A phenylalanine in a loop of the target, a bacterial oxidative damage protection protein, offered an aromatic ring beside a helical face lined with isoleucines. An 84-residue minibinder was set against this surface.

Target sequence: MATLKCSRCGQEREAVTNVAFYTGDVKDKLMANACQVCWDEWIKMQIMIINEYRLNLMDPKTDEFLNKQVLAFFNLDGGAKQASVDYVPPEGAE

Starting binder: SREMLYIRAFRKLQYYALKDSSSPTALPTKKQVDELVREYGKDALEMARWVISNFRKNGGDTAEGKMMIRASKFVIKQYKKLNN

The two are predicted to dock like this:
Amino acid sequence: MATLKCSRCGQEREAVTNVAFYTGDVKDKLMANACQVCWDEWIKMQIMIINEYRLNLMDPKTDEFLNKQVLAFFNLDGGAKQASVDYVPPEGAE
Amino acid sequence: SREMLYIRAFRKLQYYALKDSSSPTALPTKKQVDELVREYGKDALEMARWVISNFRKNGGDTAEGKMMIRASKFVIKQYKKLNN
């Protein structure tokens, strides 16, 4: 079983095995940097994001938005990070 | 494209399976699966086959893989039922 140091939790854990939604560069970054535990948490977070933002799953803009969100979730959006228009820190996080 | 249609159908199936449940055994309802089959027709069948094949290659033993294989088998079952 392959392990890696997860870019989100920082723990040495088993790497994610399948990110079937994601292709290309996003897939490559996730497979190299995400542990399975945090990937399972992302799947739950994605559902909450879809509900909270009332995303239309048939809209190509939703695909782009969720690609950005998964990279942010795993701290993989460094030098390509957009303006923080979608980010609101939790109260008390600062 | 046809590939993008499959990805969106897959995301919808996963969303249905998880949106109302924290349960590790979550499945979409019959109503949700029938709706997906009516909306996507044969593309739902082909997406479901792709999902099963993809997770059998990798990650079939994970919680997500098990859920998506079960959900996709349910899609195939309902497709056959609605098209008989």

All structures and binding outcomes here were predicted by computer, not measured.

At the start, the binder's first helix made most of the contacts. Its F10 lay against target A20 and F21, its R8 and R11 formed salt bridges with target D63, and its Q14 and Y15 hydrogen-bonded to target Q46 and N51, respectively. Each variant was built on, and compared with, the best design so far, the incumbent. Changes are always in the binder.

R8→F/R11→W/Y40→R was predicted to destabilize the complex severely. The variant could not be placed reliably, so its new contacts were unknown. It gave up both salt bridges to target D63 and put a charge where binder Y40 had met the nonpolar target M58. Any of these could have contributed.

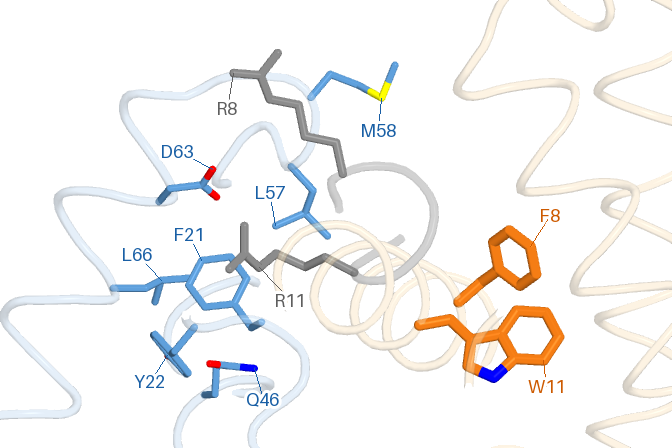
R11→W and R8→F near target F21, L57, M58 and D63, with old side chains gray, new ones orange and target residues blue. Here and below, any dashes link polar atoms that lie close in one sampled model; some don't hold up in repeat predictions, and the text doesn't count them.

F10→E/L18→F/T62→D also scored far below the starting design, with no dependable binding geometry. A carboxylate replaced the ring beside target A20 and F21, and a bulkier group replaced the leucine against target I47. Binder T62 had only grazed target T17 and Q36. Acid in a nonpolar spot is often costly, but the changes could not be separated.

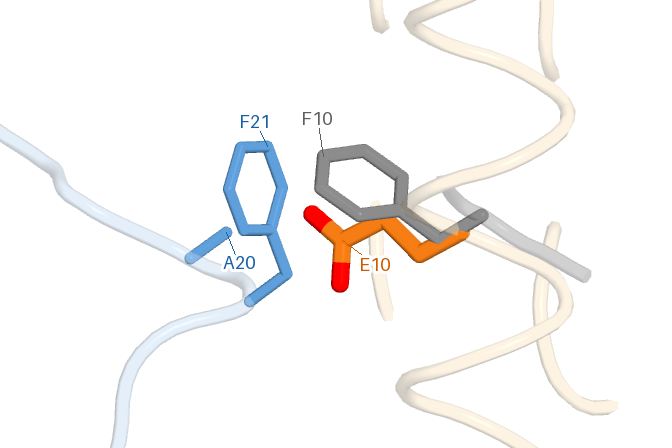
F10→E beside target A20 and F21.

F10→G was predicted to stabilize the complex greatly, and became the incumbent. The glycine itself hardly reached target F21, but binder V51 and M68 now closed against that ring, and binder I7 gained a contact with target T23. The likely reading was that the binder's phenylalanine had been in the way, and removing it let the target's ring settle between the binder's helices.

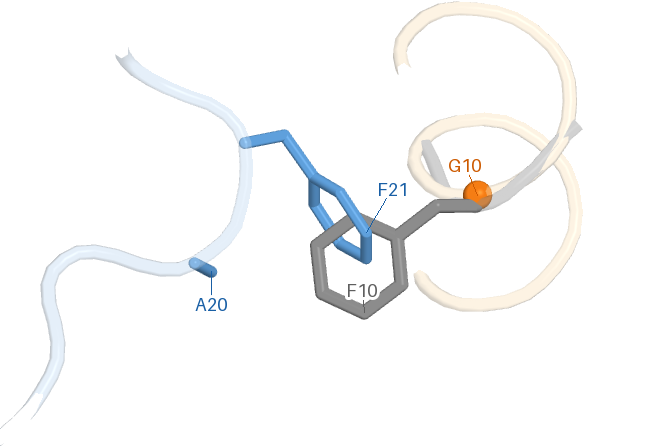
F10→G beside target A20 and F21.

K31→E scored level with the incumbent and was not kept. Neither side chain at this second-helix position engaged the target consistently, which probably explained why reversing the charge mattered so little.

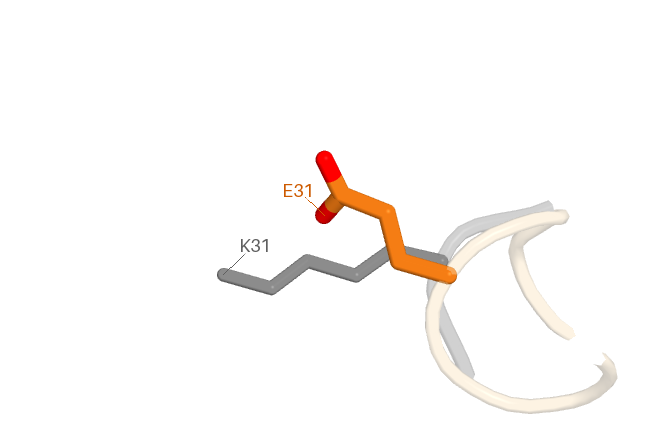
K31→E, with no target residue near enough to show.

For M68→F, the predicted effect was negative. The new ring in the fourth helix still met target F21, as methionine had, but binder I7 lost target T23 and binder E64 lost target I43. A flexible methionine can mold itself around an aromatic neighbor, whereas the rigid ring may have pushed the surrounding contacts apart.

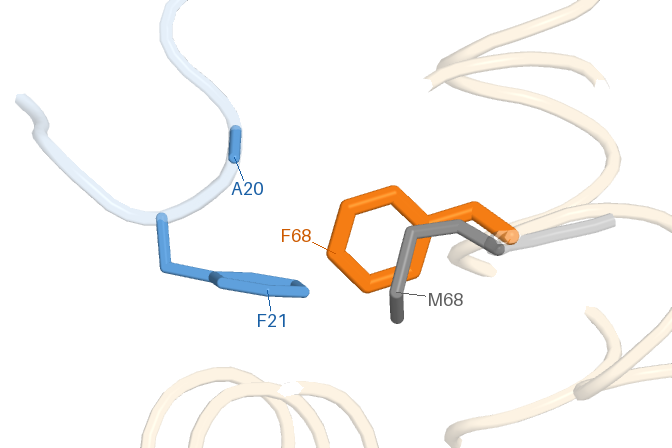
M68→F near target A20 and F21.

S21→N/L27→E/S53→K scored above the incumbent and replaced it. None of these positions, two in a loop and one in the third helix, had a persistent contact with the target before or after. The contacts therefore did not explain the gain, and no single change could be credited.

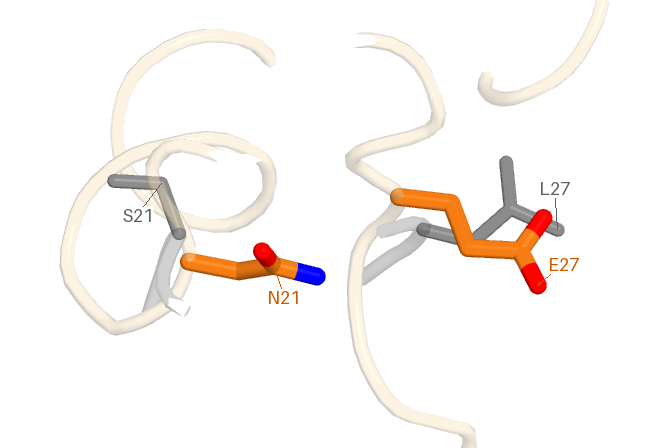
S21→N and L27→E, with no target residue within drawing range.

Q14→N was predicted to destabilize the complex. The glutamine had rested against target F21 and hydrogen-bonded to target Q46, while the asparagine only brushed those residues and target I47. The same amide on a chain one methylene shorter apparently could not span the gap. Binder E64 also moved away from the like charge of target D40, but any relief was evidently insufficient.

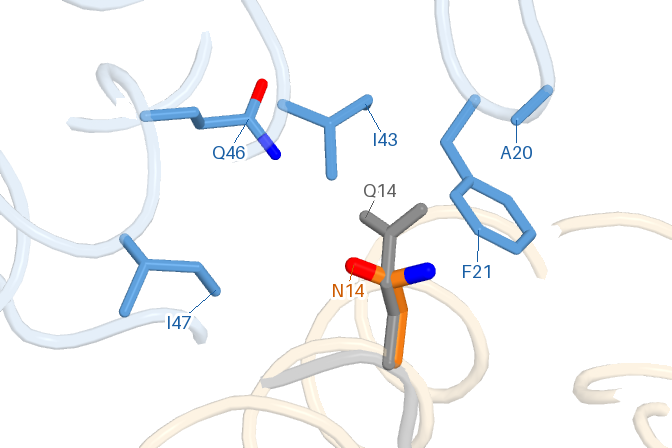
Q14→N among target F21, I43, Q46 and I47.

The predicted effect of R8→Q/R11→Q/K12→I/L18→M was strongly negative, and the binder's placement became uncertain. In the incumbent, both arginines paired with target D63, and binder R11 also hydrogen-bonded to the backbone of target F21. Binder K12 and L18 lay against target L57 and I47. Stripping three positive charges from the first helix was a plausible cause, though their individual costs were unresolved.

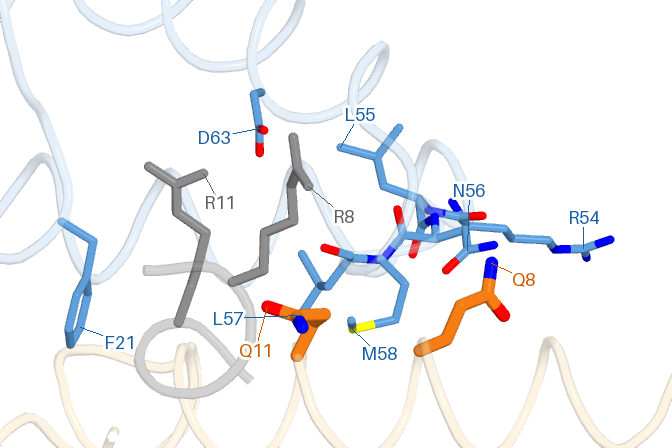
R11→Q and R8→Q near target F21, L57, M58 and D63, with the variant laid onto the earlier design's pose.

E3→D/R8→I/K12→E/M68→A fell far below the incumbent, again without a trustworthy model of the complex. Binder E3 had only skimmed target T23, but the other positions had more to lose. Isoleucine could not make the salt bridge to target D63, glutamate brought acid to the position beside target L57, and alanine removed most of a side chain that had cradled target F21.

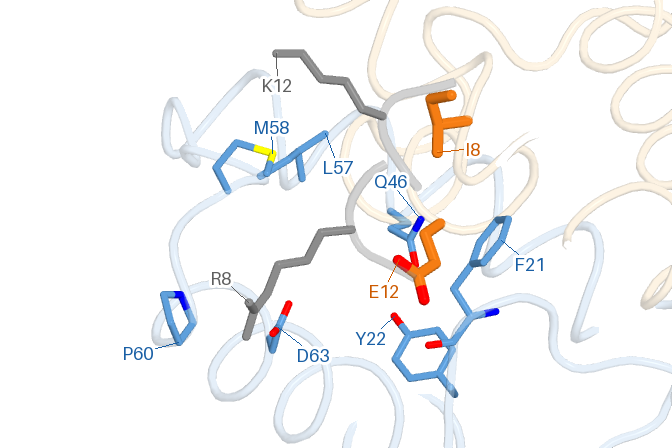
R8→I and K12→E near target L57, M58, P60 and D63, with the variant superposed on the earlier design's pose.

I7→L/R8→M/L18→E was likewise predicted to be highly destabilizing, and no arrangement emerged with confidence. It reshaped the side chain touching target F21 and T23, removed a charged partner of target D63, and put a carboxylate where leucine had covered target I47. The last two seemed the harsher changes chemically, but neither was tested alone.

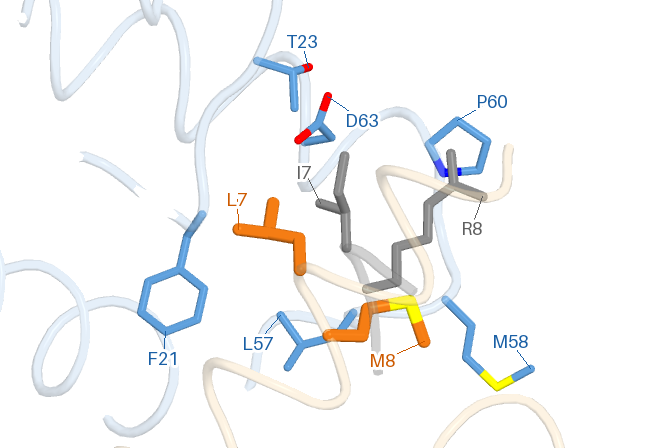
R8→M and I7→L near target F21, T23, M58 and D63.

A9→L/S23→F/A26→G/G60→P was predicted to stabilize the complex and was carried forward. Two previously idle binder positions now reached the target: L9 met target M58, and F23 lay across target D40, I43 and K44. Both plausibly buried more nonpolar surface, including the aliphatic stretches of those charged side chains. The new glycine and proline made no lasting contact, though they could have altered their loops, so the credit belonged to the set.

Elsewhere, binder N58 drew against target N18, while binder N54 lost a backbone hydrogen bond to it. Binder E64 no longer sat close to target D40.

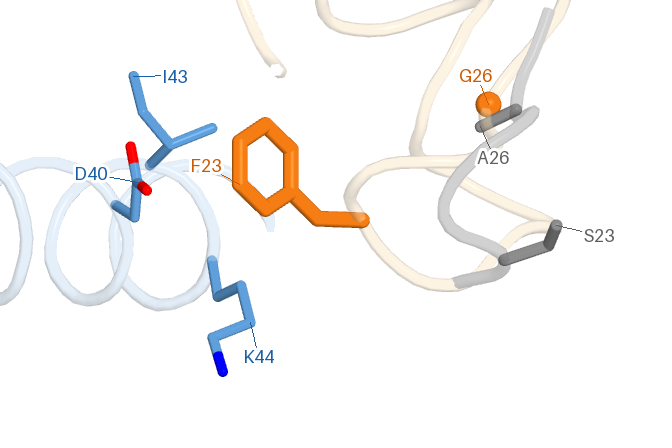
S23→F and A26→G, with target D40, I43 and K44 drawn and the old binder laid onto the new pose.

R11→Q on its own scored far below the new incumbent. The arginine had touched target F21, L57 and L66, hydrogen-bonded to the F21 backbone and paired with D63. Glutamine kept the contact with the ring and found a hydrogen bond to target Q46, but lost the rest. It seemed to fill too little of the space between these target residues.

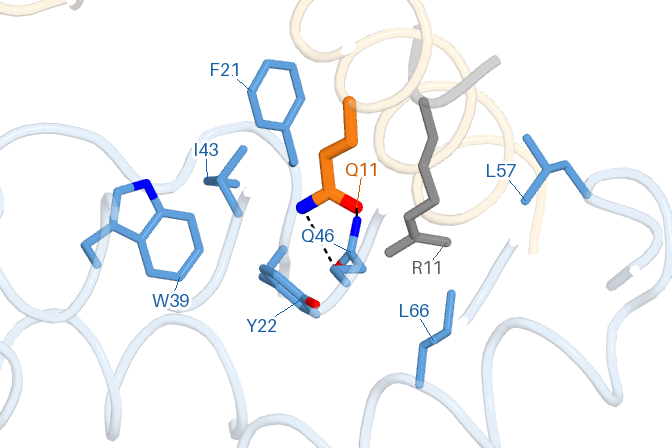
R11→Q among target F21, Q46, L57 and L66.

The predicted effect of V51→I was neutral, and valine stayed. Both side chains touched target F21 from the third helix, so there was apparently room for an extra carbon but no net reward. Binder I7 lost target T23 and binder R11 lost target L57 without an evident penalty.

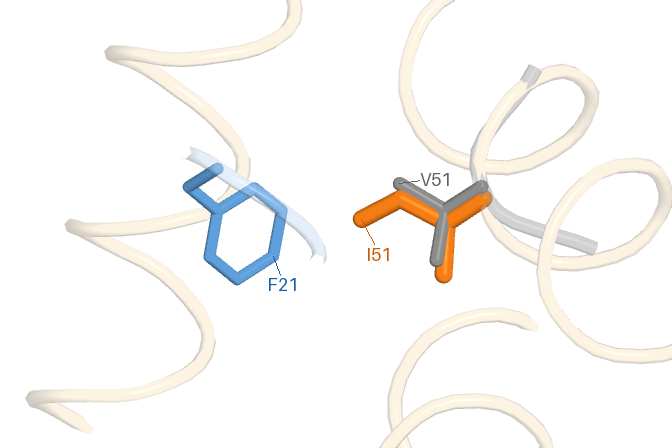
V51→I next to target F21.

R8→L/Y40→F/N58→R scored below the incumbent. Leucine kept the contact with target M58 but lost target P60 and the salt bridge to D63, and binder R11 slipped off target L57. Binder F40 met target M58 much as tyrosine had, while binder R58 held on to target N18 and added a hydrogen bond to the backbone of target T17. The losses at position 8 were the likeliest cause, although this variant did not isolate them.

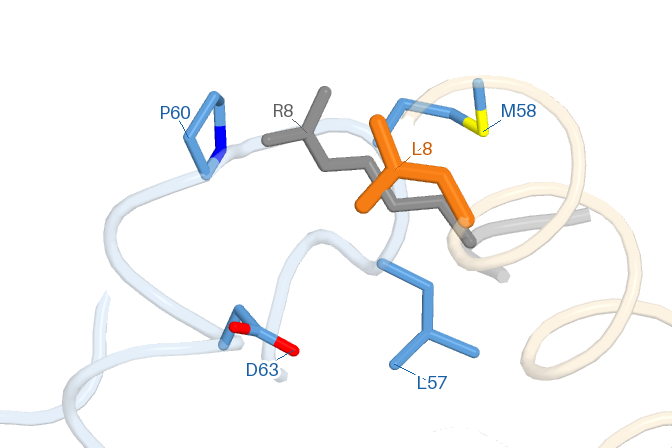
R8→L near target L57, M58, P60 and D63.

D20→E left the predicted stability essentially unchanged and was not adopted. It lengthened an acidic loop residue that had no regular contact with the target in either form.

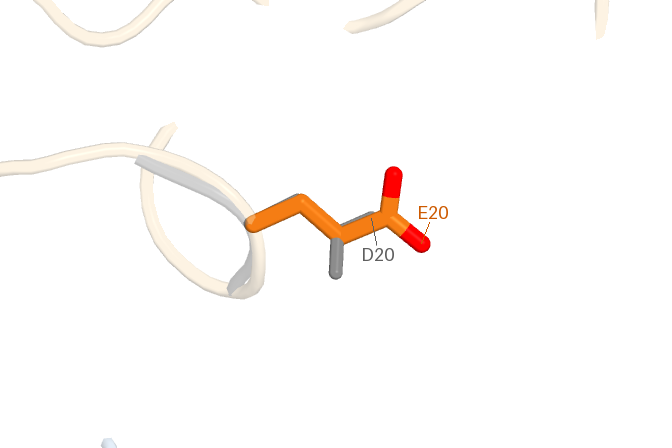
D20→E, with no target residue close enough to draw.

R11→Y was predicted to destabilize the complex markedly. Tyrosine still touched target F21 and L66, but lost L57, the salt bridge to D63 and the hydrogen bond to the F21 backbone. Binder I7 also let go of target T23. The large ring presumably fitted poorly, and it supplied no replacement hydrogen bond.

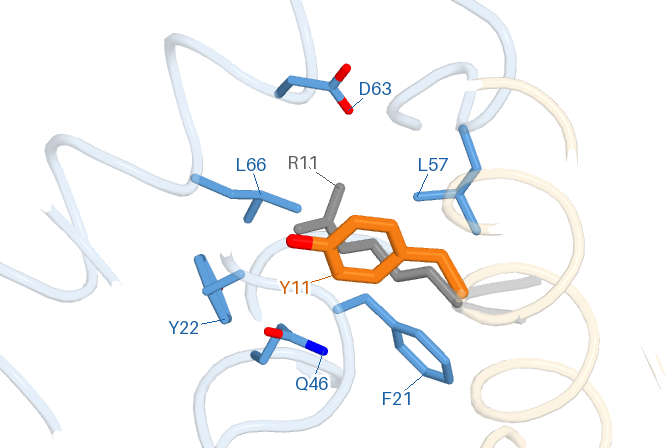
R11→Y among target F21, L57, D63 and L66.

R11→H scored about even with the incumbent, which was retained. Histidine lacked the salt bridge but lay against target F21, Q46 and L57 and hydrogen-bonded to Q46. Binder N54 regained its backbone hydrogen bond to target N18, while binder V51 lost target F21 and binder R8 made less contact with target D63.

The salt bridge at position 11 was thus replaceable. Histidine combined a hydrogen bond with a reach from target F21 to L57, which neither glutamine nor tyrosine had managed. That was only a partial explanation, since V51→I had tolerated losing the contact with target L57.

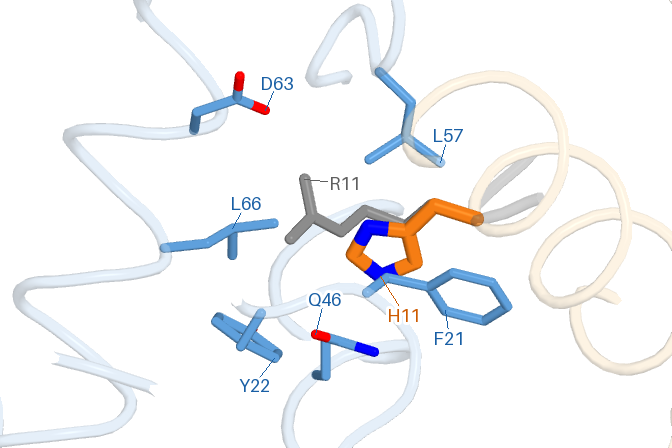
R11→H among target F21, Q46, L57 and D63.

The best design overall carried F10→G, then S21→N/L27→E/S53→K, then A9→L/S23→F/A26→G/G60→P. It scored far above the start, and its interface was predicted with confidence.

Final binder: SREMLYIRLGRKLQYYALKDNSFPTGEPTKKQVDELVREYGKDALEMARWVIKNFRKNGPDTAEGKMMIRASKFVIKQYKKLNN

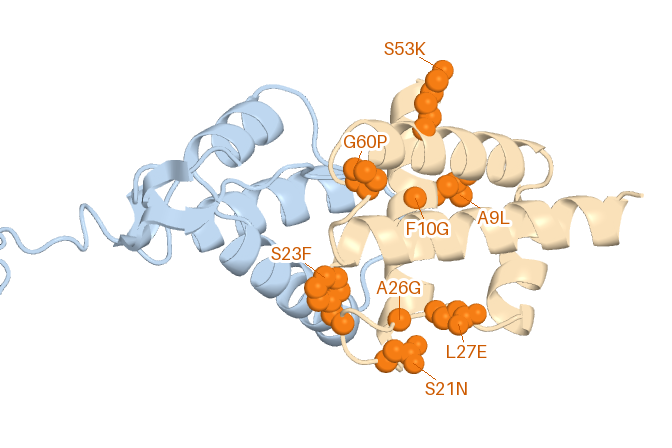
The whole final complex, with the target pale blue, the binder pale orange and side chains differing from the start as orange spheres.

Above all, the predictions favored making room for target F21: glycine at binder position 10, with binder I7, R11, Q14, W50, V51 and M68 surrounding the ring. Position 11 did best with arginine or histidine, and position 14 with an amide long enough to reach target Q46. Binder R8 paired with target D63, and every variant lacking it scored lower, though always alongside other changes.

Around this center, the favored design covered nonpolar patches with nonpolar groups: binder Y15 and L18 on target I47, binder L9 and Y40 on target M58, and binder F23 on target I43. Binder Y15 and E64 hydrogen-bonded to target N51 and W39, and binder N54 and N58 to target N18. The predictions argued against phenylalanine at binder positions 10 and 68, asparagine at 14, glutamine or tyrosine at 11 and, less certainly, acidic residues at 10, 12 and 18.